The target was a phage tail terminator-like protein from an unclassified Caulobacter, or possibly one domain of it. Its binding site lay along a helix bearing both small hydrophobic residues and arginines, with neighboring loops and strands.

The target's sequence: MSGTPEVAIMTALQAQLRTVDADMYDNRTARENVDFAAPAPTIAYQELTYAWATPGNVEKGASTFLQTGYLQILLRYPGGAGAGAALIRARAIRSAFRCPSSFTADGITTNISQTPQILAGYPDADGRYVVPVRVFFNAQLPN

The starting design, a helical minibinder of 69 residues: DDLEREIREIIRDARRYLRRERDPRIRRLYRELLRALRRVRTFREYMRLLRKEEKIFLRVAREILREAQ

Backbone model:
């Protein structure tokens, strides 16, 4: 195990996300605590955040524990021009992470634990149309 | 059967948006999407369709935003 187990989860999920649109992933993705310049208002981008659940009922000294949580993908699309592109991207992500599926990185298998949730869209402060998508996961991690 | 469920759900959502959309260019794109979804038989075809349609919708959205000024 050469890396942090949580990084293995992120690696697996983000590799799958890249398959949805490599250009968006490579060039237009904001991440927590990473400098990012939003592109022009007519160009869509996405923002990734992770929510990690506290492991429950796992005794200290156990060889593994179950890590649950979700990856939230905020799809920030051009505002004022309907919901079509954002709808389609949200569905592509939901399909790429359909339950059940799993993805392996660094010897850790991350399981999609429920159908991804597509939340209601809303305008952001810059006038973009934002659609949140939540990808729920679990993985057995070493202690 | 999971693919059939996914297609059914996107059709329902696309129909809802089509009923509310006033721009004839976007309305035409929703109708084209609905027709294309009926022909999809494999997961690979579905993902390819979604990727293609997103790009088309986004291009039309950009044109609309340019015209708004």

Nothing here was measured experimentally, and every structure and effect on binding was a computational prediction. Each variant carried one mutation in the template, meaning the best binder so far.

The first variant had phenylalanine in place of Leu50, which sat in the binder's third helix against the target's Ile88, Arg91 and Ala92. It was predicted to bind much worse, and no reliable complex emerged. The ring was probably too bulky for that space.

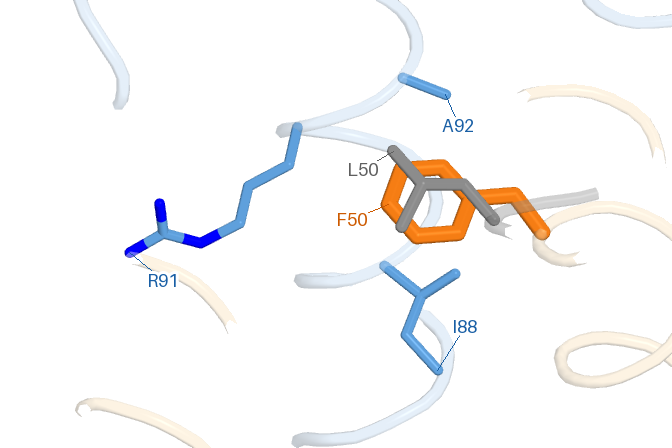
Phenylalanine (orange) in place of Leu50 (gray), with the target's Ile88, Arg91 and Ala92 in blue. The close-ups each come from a single predicted structure, whose polar contacts are dashed; the discussion ignores those that don't recur across predictions.

In the binder's first helix, phenylalanine went in place of Asp13, which touched the target's Leu87 and formed a salt bridge with its Arg91. Predicted binding was sharply reduced, and the binder's position became uncertain. An uncharged ring presumably could not substitute for that charge pair.

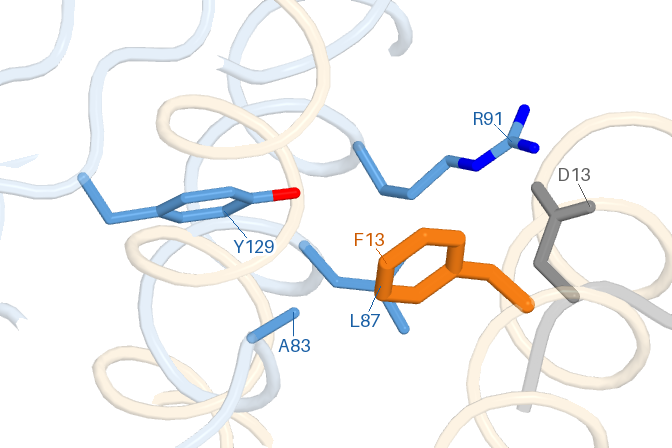
Phenylalanine in place of Asp13, overlaid on the template's pose, near the target's Leu87 and Arg91.

Next came tryptophan in place of Phe43, a third-helix residue resting on the target's Arg98. This variant was more likely to bind, by the model, and became the template. The larger ring kept Arg98 and also reached the target's Ser95, plausibly covering more surface. Elsewhere, the binder's Glu6 gained a salt bridge to the target's Arg91, while its Tyr30 and Leu33 lost contact with the target's Gly84 and Ile88, respectively.

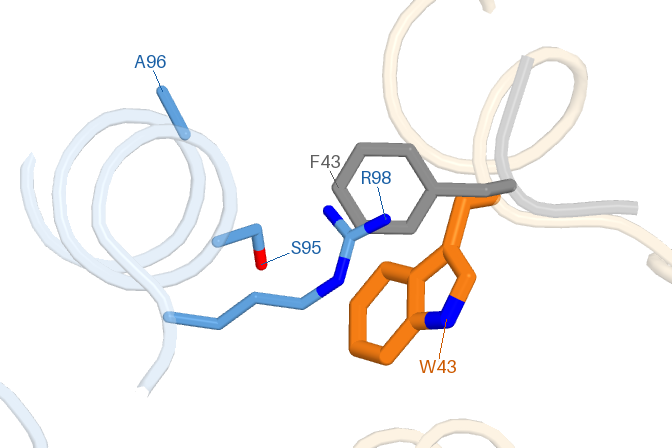
Tryptophan in place of Phe43, with the target's Ser95, Ala96 and Arg98.

Tyrosine was then tried in place of Leu50, over the target's Ile88, Arg91 and Ala92. Predicted binding was greatly reduced. The tyrosine hydrogen-bonded to the target's Asp21 and Arg89 but left its Arg91 and Ala92. The whole binder shifted, and its Trp43 came off the target's Arg98. New hydrogen bonds apparently could not repay a poor fit.

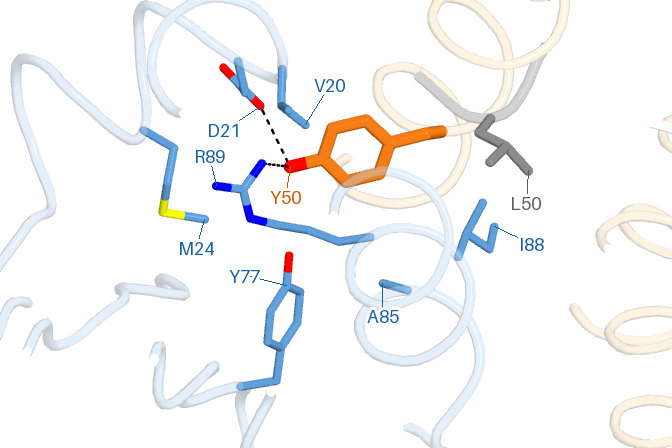
Tyrosine in place of Leu50, near the target's Asp21, Ile88 and Arg89.

Farther along the third helix, phenylalanine went in place of Leu58, which lay against the target's Tyr77, Pro78 and Ala85. Predicted binding was essentially unchanged, so leucine stayed. The ring kept those neighbors and added the target's Ala44, though the binder's Glu54 stopped packing against the target's Tyr77. There seemed to be room here, but little to gain.

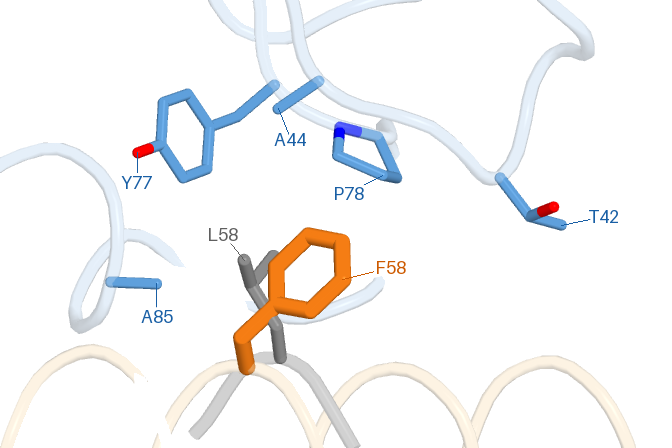
Phenylalanine in place of Leu58, among the target's Ala44, Tyr77, Pro78 and Ala85.

Another variant had glutamate in place of Ile10, a first-helix residue leaning on the target's Arg91. It was far less likely to bind, by the model, which found no convincing arrangement. Although an acid can pair with arginine, this position probably needed hydrophobic contact, and the binder already had Glu6, Glu9 and Asp13 nearby.

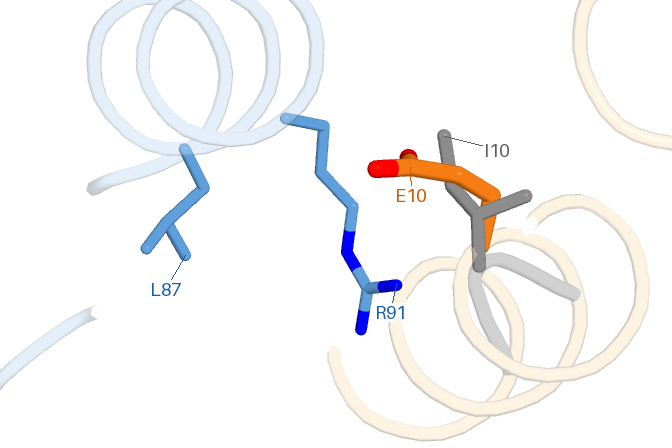
Glutamate in place of Ile10, overlaid on the template's pose, beside the target's Leu87 and Arg91.

Valine in place of Leu50 put a smaller side chain against the target's Ile88, Arg91 and Ala92. The variant was predicted to bind much worse. Valine still touched Ile88 and Ala92 but no longer reached Arg91. Together with the two aromatic variants, this suggested a space closely matched to leucine.

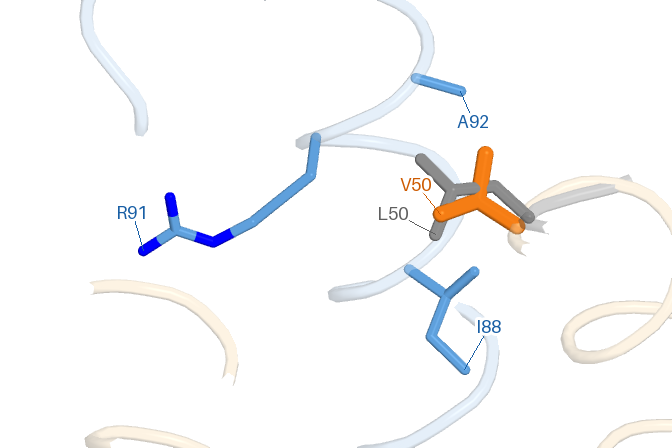
Valine in place of Leu50, with the target's Ile88, Arg91 and Ala92.

Near the binder's C-terminus, tyrosine went in place of Leu65, which in the template touched the target's loop residues Gly80 and Ala81. Predicted binding stayed about level, and the mutation was not kept. The ring lay on the target's Pro41 and Thr42 instead, apparently trading one peripheral contact for another.

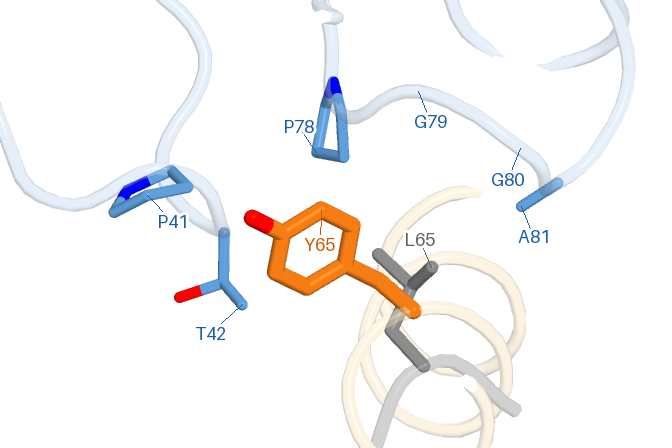
Tyrosine in place of Leu65, near the target's Pro41, Thr42, Gly80 and Ala81.

Back in the first helix, leucine was put in place of Glu6, which formed salt bridges with the target's Arg91 and Arg94. Predicted binding was strongly reduced. Leucine only grazed the target's Arg94 and Ser95. The binder's Tyr46 gained a hydrogen bond to that serine as its Trp43 lost contact with it, but the missing charge pairs were the likelier cause.

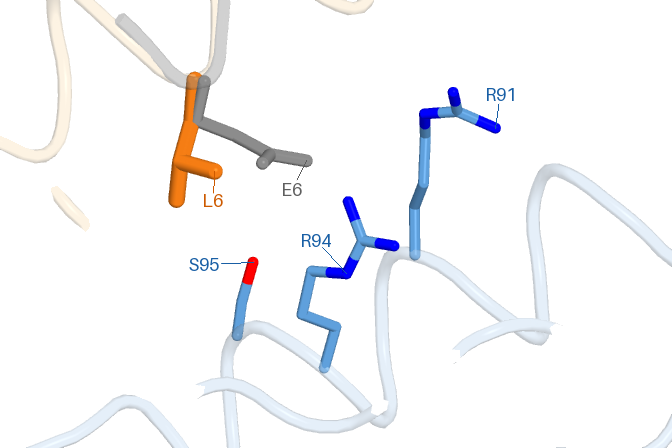
Leucine in place of Glu6, by the target's Arg91, Arg94 and Ser95.

One turn along, aspartate went in place of Glu9, which also paired with the target's Arg91 and Arg94. The variant was about as likely to bind, by the model, and the template stood. The shorter acid lost both bridges and just brushed Arg91. Perhaps these bridges mattered less than those of Glu6, or keeping a negative charge nearby was enough.

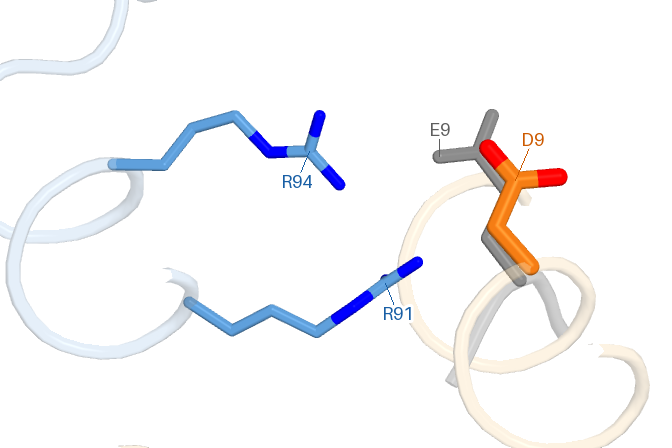
Aspartate in place of Glu9, with the target's Arg91 and Arg94.

Then came glutamine in place of Glu54, in the third helix. This glutamate packed among the target's Tyr77, Ala85, Ile88 and Arg89, with a hydrogen bond to Tyr77 and a salt bridge to Arg89. The variant was predicted to bind worse. Glutamine preserved everything except the salt bridge, which pointed to the value of the charge itself.

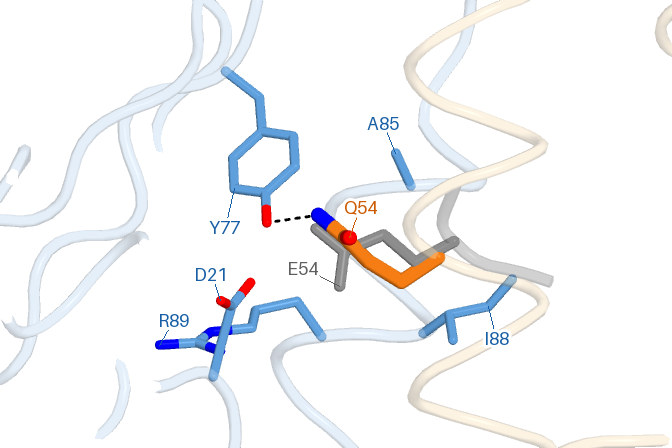
Glutamine in place of Glu54, among the target's Tyr77, Ala85, Ile88 and Arg89.

Glutamate was tried in place of Tyr46, a third-helix residue only lightly touching the target's Arg91 and Ser95. Predicted binding was severely reduced, with no dependable placement of the binder. Such faint contacts did not explain the loss, though the ring may have supported the binder's own fold.

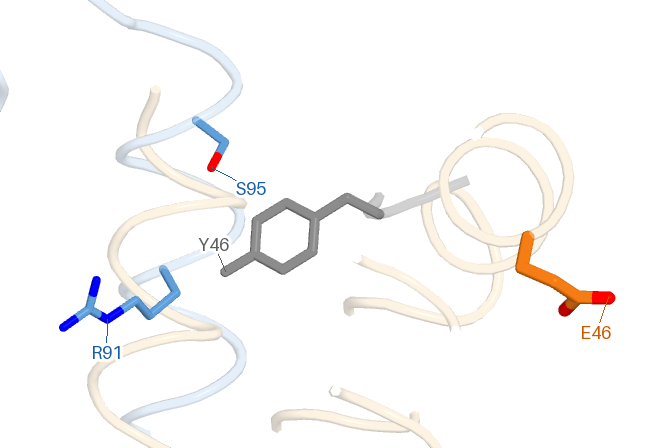
Glutamate in place of Tyr46, overlaid on the template's pose, near the target's Arg91 and Ser95.

Another variant carried valine in place of Glu54, the polar partner of the target's Tyr77 and Arg89. It was less likely to bind, by the model. Valine packed against the target's Ile88 and Arg89 but made neither the hydrogen bond nor the salt bridge. Added packing by the binder's Met47 and Glu53 seemingly did not compensate.

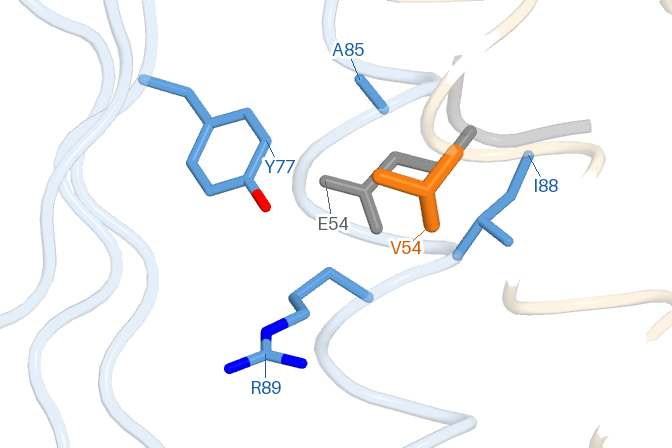
Valine in place of Glu54, with the target's Tyr77, Ala85, Ile88 and Arg89.

Arginine in place of Glu54 reversed the charge facing the target's Tyr77 and Arg89. This variant was predicted to bind far worse and had no well-defined position on the target. A long, positive side chain would probably have crowded the site and repelled Arg89.

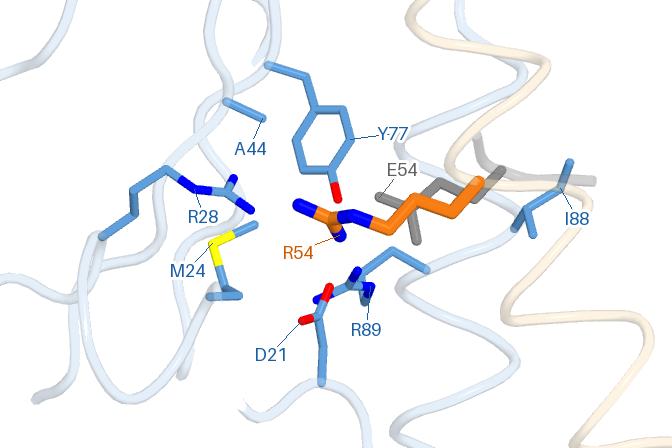
Arginine in place of Glu54, overlaid on the template's pose, near the target's Asp21, Tyr77 and Arg89.

Also in the third helix, leucine went in place of Arg51, which hydrogen-bonded to the backbone of the target's Thr19 and Val20. Predicted binding was reduced. Leucine packed against the target's Val20, Arg89 and Ala92, but its side chain could not donate hydrogen bonds, which likely mattered more.

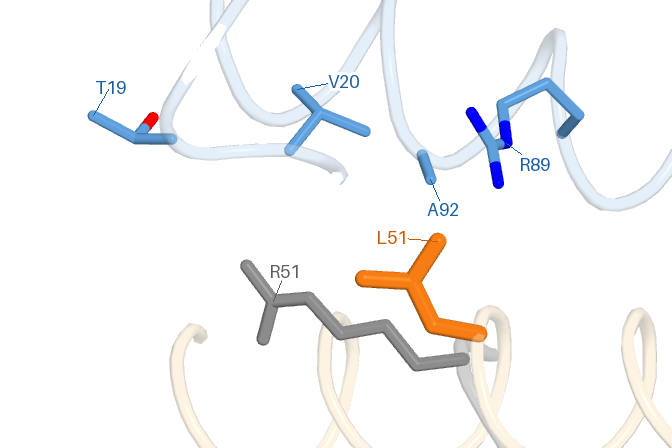
Leucine in place of Arg51, among the target's Thr19, Val20, Arg89 and Ala92.

Phenylalanine was then put in place of Ile10, the first-helix residue against the target's Arg91. Predicted binding was improved, and this variant became the template. The ring kept Arg91 and extended to the target's Ile88. As the glutamate variant had suggested, the spot seemed to suit a hydrophobic group, and a larger one apparently filled it better.

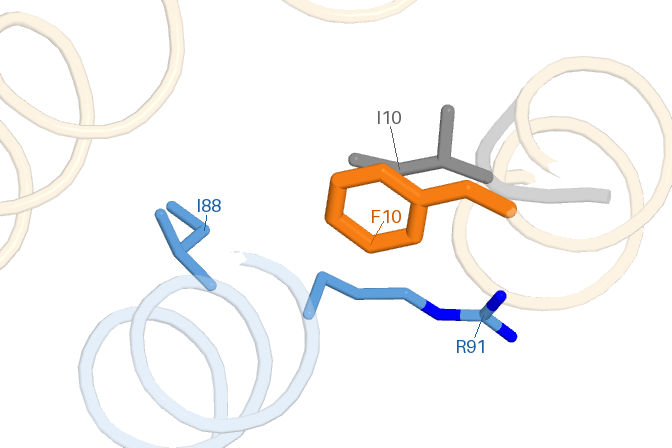
Phenylalanine in place of Ile10, against the target's Ile88 and Arg91.

The best design overall thus had phenylalanine in place of Ile10 and tryptophan in place of Phe43. It was predicted to bind better than the starting design, with a confidently modelled interface.

Its sequence: DDLEREIREFIRDARRYLRRERDPRIRRLYRELLRALRRVRTWREYMRLLRKEEKIFLRVAREILREAQ

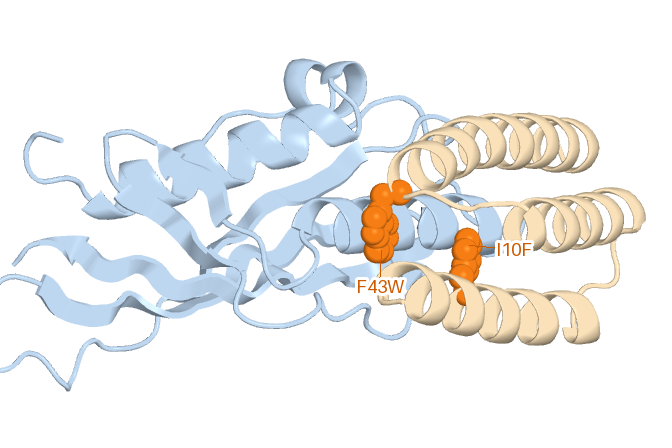
The final complex, with the target in pale blue, the binder in pale orange and the mutated side chains as orange spheres.

So what did this target want? The predictions favored hydrophobic cover along its helix: leucine at binder position 50, over the target's Ile88, Arg91 and Ala92, with phenylalanine at 10 and tryptophan at 43. They favored acids at binder positions 6, 13 and 54, facing the target's Arg91, Arg94 and Arg89. They also preferred keeping the binder's Tyr46, and its Arg51 for hydrogen bonds to the target's backbone. Binder positions 9, 58 and 65 tolerated the replacements tried.

The predictions argued against rings or a shorter side chain at binder position 50, against removing or reversing the charges at 6, 13 and 54, and against acids at 10 or 46, even with a target arginine close by.